Mutating an antibody Fv against a Fictibacillus DUF5082 protein

The target was a DUF5082 domain-containing protein from Fictibacillus, possibly just one domain of it. Its site was a helical surface mixing exposed tyrosines with polar and charged side chains.

Target sequence: MLGFMDGVRVQRQIESINRDIQQIKEVQLGLLTLQKETNTLSQNIARDVTQETREDIWKGKKQQEYKDMYESLDKTLSMFKGDIGQQVYYMEYWIYYLEGERSRLMVSLHEMKEALKKQESTK

Starting Fv: VH: QVQLVQSGAEVKKPGASVKLSCKASGYTFTRHAIHWVRQAPGQSLEWLGWILPHQGVAQYSQKFQDRVTITRDTSARTSYMELSSLRSGDTAVYFCARDYFSIGPYYLDYWGKGTLVTVSS VL: DIQMTQSPDSLAVSLGERATINCKSSQSVYNSTYQKNSLAWYQQKPGQPPKVLIYWASNRVSGVPDRFSASGSGTDFTLTISSLQAADVAVYYCHQSYGGYWTFGQGTKVEIK

Every structure and binding effect described here was a computational prediction, never a measurement. Residues are numbered sequentially along each chain, not by an antibody scheme. Binder residues are marked VH or VL, and all others belong to the target. Each step was compared with the working design, the best found up to then.

In step 1, adding VH His54 to Arg in CDR-H2, with VH Phe101 to Ile and VH Ser102 to Val in CDR-H3, was predicted to make binding weaker. VH Arg54 replaced a hydrogen bond to Glu99 with a salt bridge, a reasonable trade. But VH Phe101 had packed against Tyr89 and Tyr93, whereas neither new CDR-H3 residue held a steady contact. Losing that ring, along with VH Gln55's hold on Glu92, may have outweighed the charge pair. The starting Fv remained the working design.

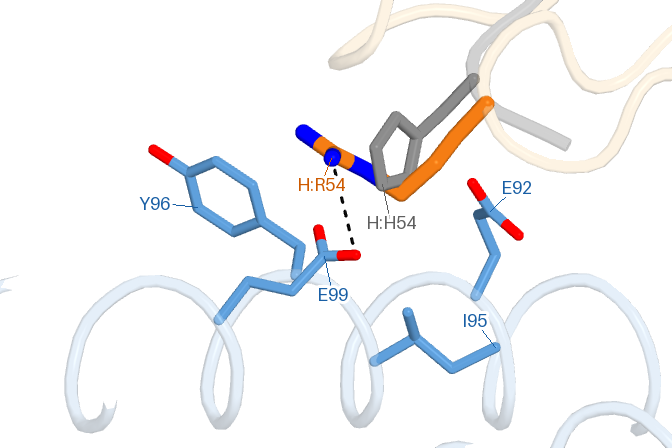
VH His54 to Arg near Glu92, Tyr96 and Glu99, with the old side chain gray, the new one orange and target residues blue. Each close-up shows one of several predicted models, with close polar atoms joined by dashes; the text counts only contacts that most of the models share.

In step 2, think of VH Gln55 to Asp, VH Ile103 to Thr, VL Val61 to Pro and VL Tyr101 to Pro as a large predicted downgrade. No reliable complex emerged, so only the old contacts offered clues. VH Gln55 had lain against Glu92, which could repel an aspartate. VH Ile103 had packed on Tyr93, and VL Tyr101, in CDR-L3, had covered Ser78, Lys81 and Gly82. VL Val61 had no steady contact. The set was dropped.

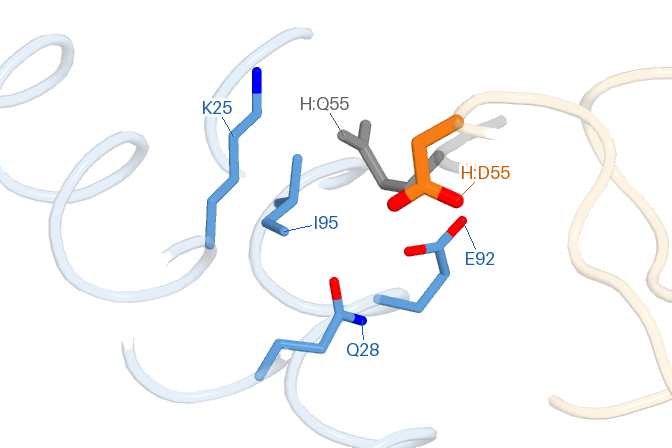
VH Gln55 to Asp, overlaid on the earlier pose, near Lys25 and Glu92.

Step 3 combined VH Ile103 to Val, VL Thr33 to Leu, VL Gly100 to Asp and VL Tyr101 to His, and the expected effect on affinity was strongly detrimental. The Fv could not be placed with confidence. Valine offered Tyr93 less surface, and histidine offered the Lys81 patch a smaller, more polar ring. VL Thr33 had only grazed Tyr90 and VL Gly100 only Gly82, but replacing a glycine can strain a loop. None was kept.

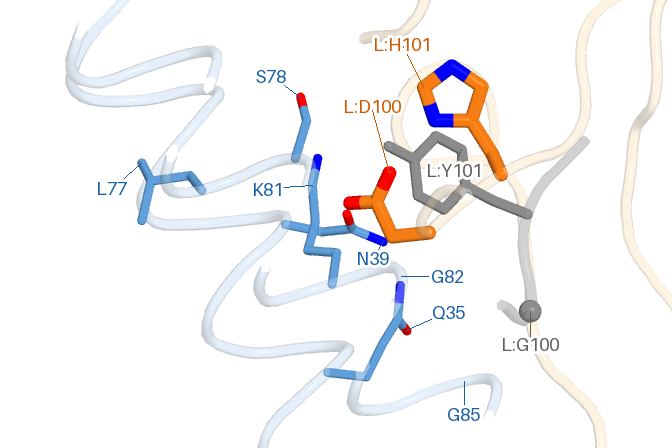
VL Gly100 to Asp and VL Tyr101 to His, overlaid on the earlier pose, near Ser78, Lys81 and Gly82.

The thing to know about step 4, VH Leu52 to Ala, VH His54 to Gln and VH Tyr106 to Met, is that it greatly weakened the modelled interaction. It gave no dependable pose and was discarded. In CDR-H2, VH Leu52 had packed against Val88, Tyr89 and Glu92, and VH His54 had bonded to Glu99. VH Tyr106, in CDR-H3, had also leaned on Tyr89, so thinning the packing around that tyrosine was a plausible cause.

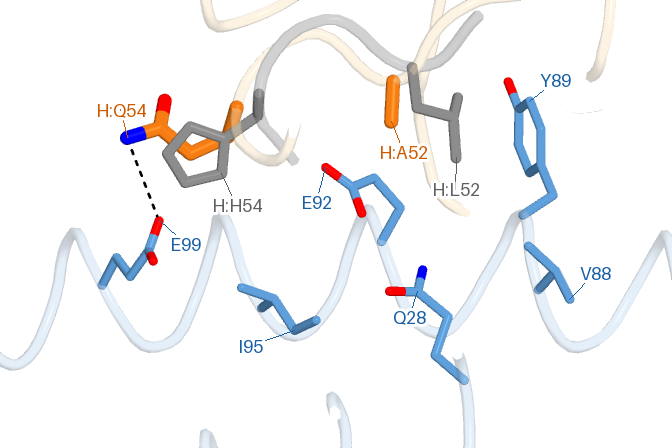
VH His54 to Gln and VH Leu52 to Ala near Val88, Tyr89, Glu92 and Glu99.

Step 5 brought VH His54 to Gln, VH Gln55 to Ala, VL Gly99 to Tyr and VL Trp102 to Ala: essentially no change in predicted binding. VH Gln54 kept the bond to Glu99 and added backbone hydrogen bonds to Lys25 and Glu92, perhaps compensating for VH Ala55, which scarcely reached Glu92. In CDR-L3, VL Tyr99 packed on Gly85, Gln86 and Tyr89, which glycine had at most brushed, while VL position 102 had no steady contact either way. The working design stood, and VH Gln54 now looked an unlikely culprit for step 4.

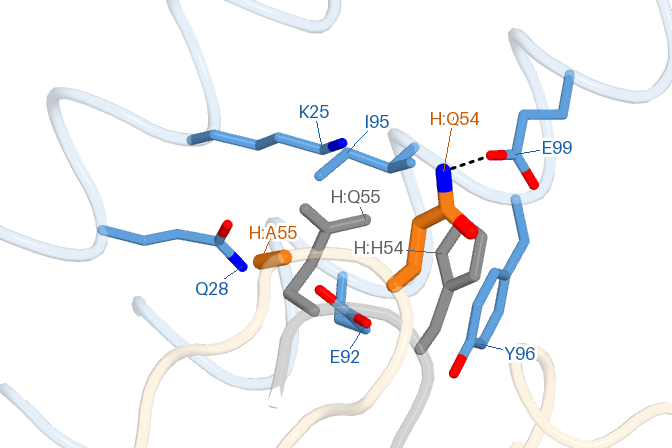
VH His54 to Gln and VH Gln55 to Ala near Lys25, Glu92 and Glu99.

In step 6, adding VH Arg31 to Tyr, VH Gln59 to Glu and VL Gly100 to Leu was expected to make binding much weaker. No convincing pose remained. VH Arg31, in CDR-H1, had both packed on and hydrogen-bonded to Tyr96, and VH Gln59 had rested against Gln35. Leucine might have crowded the approach to Gly82, but the causes could not be separated, and all three were rejected.

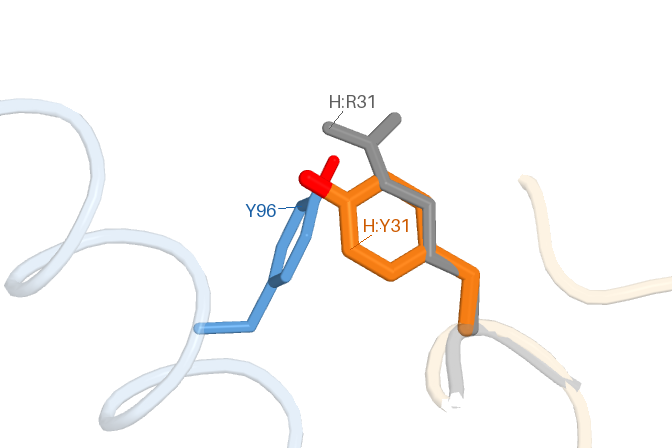
VH Arg31 to Tyr, overlaid on the earlier pose, beside Tyr96.

In step 7, VH Arg31 to His, VH Leu52 to Phe, VH Tyr100 to Ser and VL Thr33 to Asn amounted to a steep downgrade in computed binding. The arrangement of the complex became uncertain. The first two altered established contacts, with Tyr96 and with Val88, Tyr89 and Glu92 respectively. VH Tyr100 and VL Thr33 had only skimmed Tyr89 and Tyr90, although such residues can support a loop's shape. Nothing was carried forward.

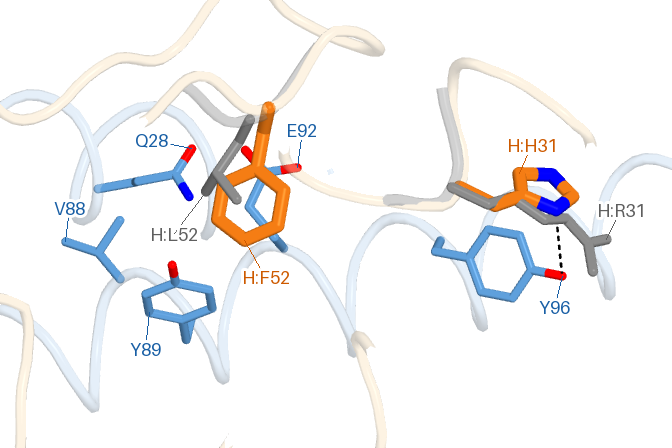
VH Leu52 to Phe and VH Arg31 to His near Val88, Glu92 and Tyr96.

Step 8 paired VL Ser97 to Thr with VL Tyr101 to Phe, both in CDR-L3, and the expected effect on affinity was beneficial. Without its hydroxyl, VL Phe101 lost the hydrogen bond to the Ser78 backbone and packed only on Lys81. VL position 97 had no steady contact before or after. Elsewhere, VH Asp99 gained packing on Tyr89 and VH Ile103 on Tyr90, while VH Leu52 lost Tyr89. The local contacts did not explain the gain, which may have come from a subtle reseating of the loops. Both mutations entered the working design.

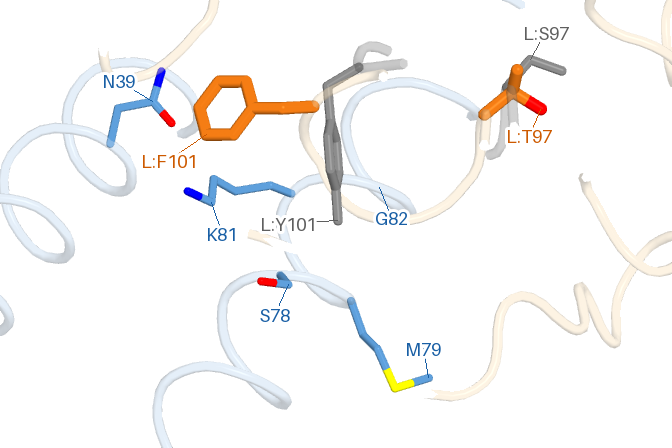
VL Tyr101 to Phe and VL Ser97 to Thr near Ser78, Lys81 and Gly82.

The thing to know about step 9, VH Arg31 to Lys and VH Gln55 to Tyr, is that it weakened the predicted interaction. VH Lys31 still packed on Tyr96 but lost arginine's hydrogen bond. VH Tyr55 kept glutamine's packing on Lys25 and Ile95 and reached Glu99 with a hydrogen bond, yet gave up both packing and a backbone hydrogen bond with Glu92. Either loss could have mattered, and neither mutation was retained.

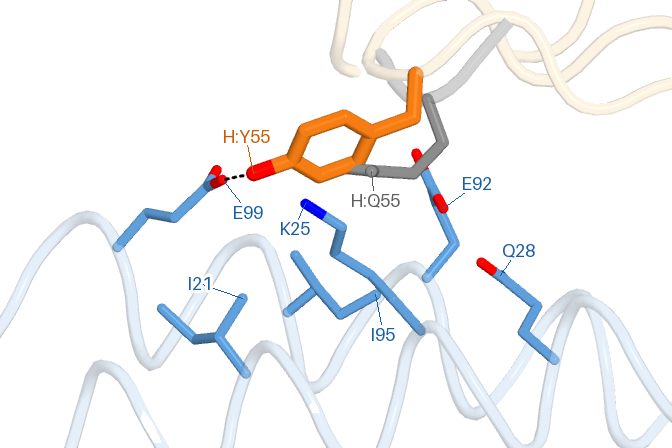
VH Gln55 to Tyr near Lys25, Glu92, Ile95 and Glu99.

Step 10 brought VH Trp50 to Phe, VH Leu52 to Phe, VH Phe101 to Leu and VL Tyr98 to Lys: a far worse binder in the prediction. It had no trustworthy pose and was set aside. The three VH residues had together covered Val88, Tyr89, Glu92 and Tyr93, while VL Tyr98 had packed on Met79 and hydrogen-bonded to Asp83. As in step 1, a decline accompanied the loss of the ring at VH position 101, though here much else changed too.

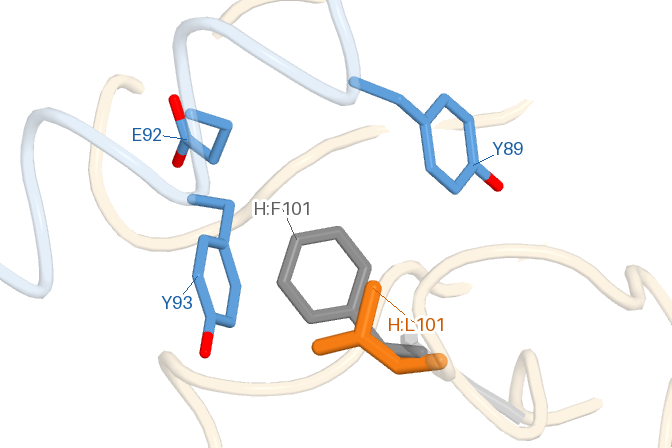
VH Phe101 to Leu, overlaid on the earlier pose, near Tyr89, Glu92 and Tyr93.

In step 11, adding VH Leu52 to Asp and VL Phe101 to His was predicted to make binding far weaker. The Fv found no well-defined placement. Aspartate would have put a negative charge where leucine had lain against nonpolar Val88 and acidic Glu92, a poor match for both. Histidine may also have suited the hydrocarbon stem of Lys81 less well than phenylalanine. The working design was unchanged.

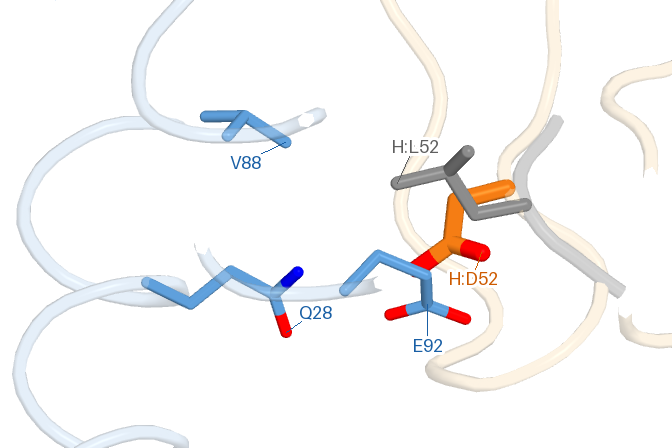
VH Leu52 to Asp, overlaid on the earlier pose, near Val88 and Glu92.

In step 12, think of VH Leu52 to Phe, VH Gln55 to Ser, VL Tyr34 to Glu and VL Gly99 to Thr as a predicted upgrade. The pose shifted. VH Phe52 left Val88 but stayed on Glu92, and VH Ser55 traded glutamine's broad packing for a side-chain hydrogen bond to Glu92. VH Val57 moved from Leu32 to Glu92, VH Gln59 moved onto Gly85, and the framework residue VH Gln62 bonded to Ser78. The two VL positions made only glancing contacts before and after. VH Phe52 had also appeared in steps 7 and 10, so its value seemed to depend on its companions; perhaps the small serine made room for it. All four were adopted.

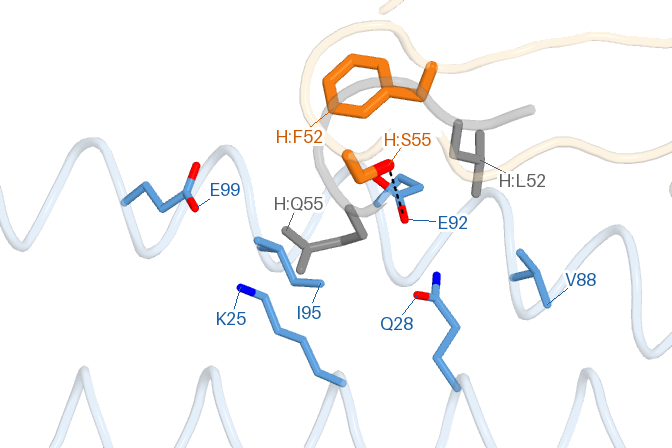
VH Gln55 to Ser and VH Leu52 to Phe near Val88, Glu92 and Ile95.

Step 13 combined VH Phe101 to Tyr, VL Thr99 to Ser and VL Phe101 to Tyr, with little or no effect on affinity expected. VH Tyr101 kept Tyr93 and added Tyr96, VL Tyr101 packed on Lys81 and Gly82 just as phenylalanine had, and VL Ser99 remained peripheral. VL Thr97 gained a backbone bond to Gln86, but VH Gln62 lost its bond to Ser78 and VH Ile103 left Tyr93. These small trades apparently cancelled, and the working design stayed.

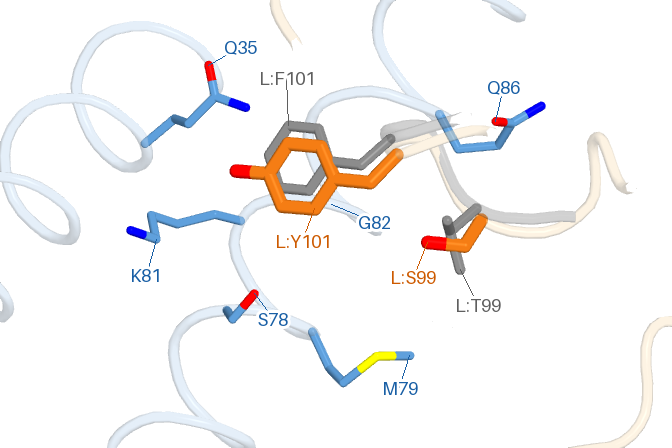
VL Phe101 to Tyr and VL Thr99 to Ser near Met79, Lys81, Gly82 and Gln86.

The thing to know about step 14, VH Ser55 to Phe and VL Gln27 to Leu, is that it sharply weakened the computed interaction. No credible complex was obtained. Phenylalanine could not supply serine's side-chain hydrogen bond to Glu92 and added bulk, echoing step 9. VL Gln27, in CDR-L1, had packed on Met79, which leucine might be expected to suit, so suspicion fell more on the VH mutation. Both were left behind.

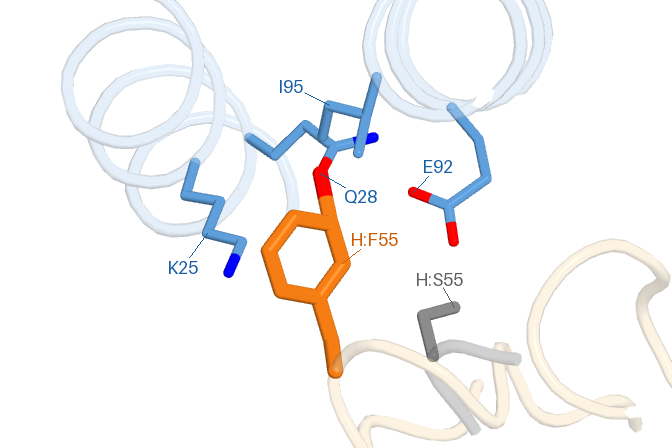
VH Ser55 to Phe near Lys25, Glu92 and Ile95.

Step 15 brought VH Tyr106 to Glu, VL Glu34 to Lys and VL Thr99 to Gln: a better binder in the prediction. VH Glu106 kept the packing on Tyr89 and exchanged packing on Tyr90 for a hydrogen bond. In CDR-L1, VL Lys34 lay against Tyr90, which glutamate had hardly reached. The longer VL Gln99 turned a faint contact into packing on Met79, Gly82 and Asp83, with hydrogen bonds to the Met79 backbone and Asp83. VL Thr97 also gained a backbone bond to Gln86. Any of these could have contributed, and all three mutations were kept.

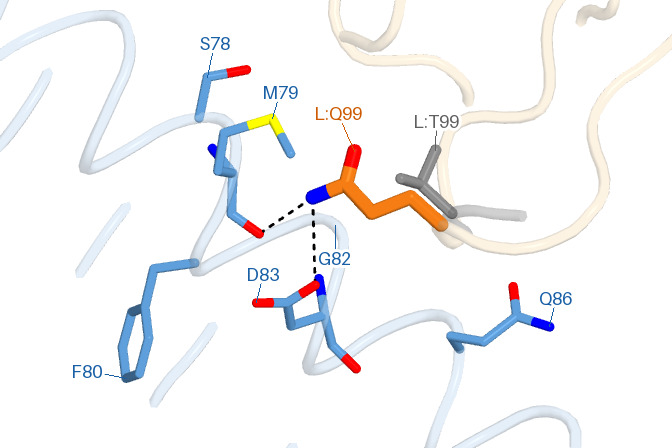
VL Thr99 to Gln near Met79, Gly82, Asp83 and Gln86.

That design was the best overall, with a confidently modelled interface and far better predicted binding than the start. It carried VH Phe52, Ser55 and Glu106, and VL Lys34, Thr97, Gln99 and Phe101.

Final Fv: VH: QVQLVQSGAEVKKPGASVKLSCKASGYTFTRHAIHWVRQAPGQSLEWLGWIFPHSGVAQYSQKFQDRVTITRDTSARTSYMELSSLRSGDTAVYFCARDYFSIGPEYLDYWGKGTLVTVSS VL: DIQMTQSPDSLAVSLGERATINCKSSQSVYNSTKQKNSLAWYQQKPGQPPKVLIYWASNRVSGVPDRFSASGSGTDFTLTISSLQAADVAVYYCHQTYQGFWTFGQGTKVEIK

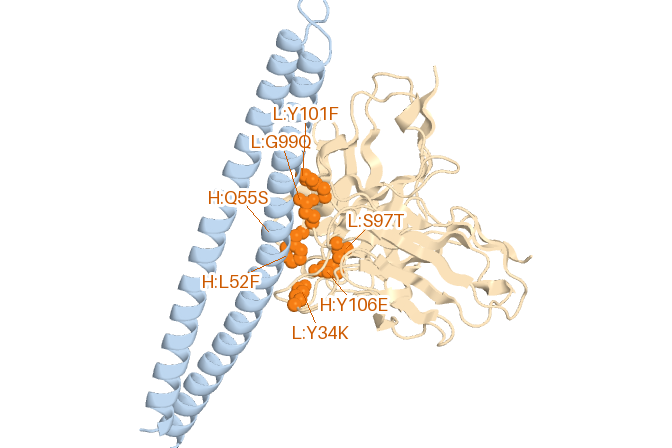
The whole final complex, with the target pale blue, the binder pale orange and side chains that differ from the start as orange spheres.

Although no mutation was tested alone, the predictions favored a consistent picture. The target's tyrosines anchored the interface, with VH Trp50, Phe101 and Ile103 packing along Tyr89, Tyr93 and Tyr97, VH Arg31 and Phe52 against Tyr96, and VH Glu106 and VL Lys34 meeting Tyr90. The acidic residues suited hydrogen-bond donors: a small one at VH 55 for Glu92, histidine or glutamine at VH 54 for Glu99, and glutamine at VL 99 for Asp83. Phenylalanine or tyrosine served at both VH 101 and VL 101, the latter covering Lys81 and Gly82.

The predictions argued against aspartate at VH 52 or 55 beside Glu92, large rings at VH 55, aliphatic residues at VH 101, and histidine or proline at VL 101. More tentatively, they favored keeping VH Arg31, VH Ile103 and VL Gly100, whose backbone ended up hydrogen-bonded to Gly82 and Gln86.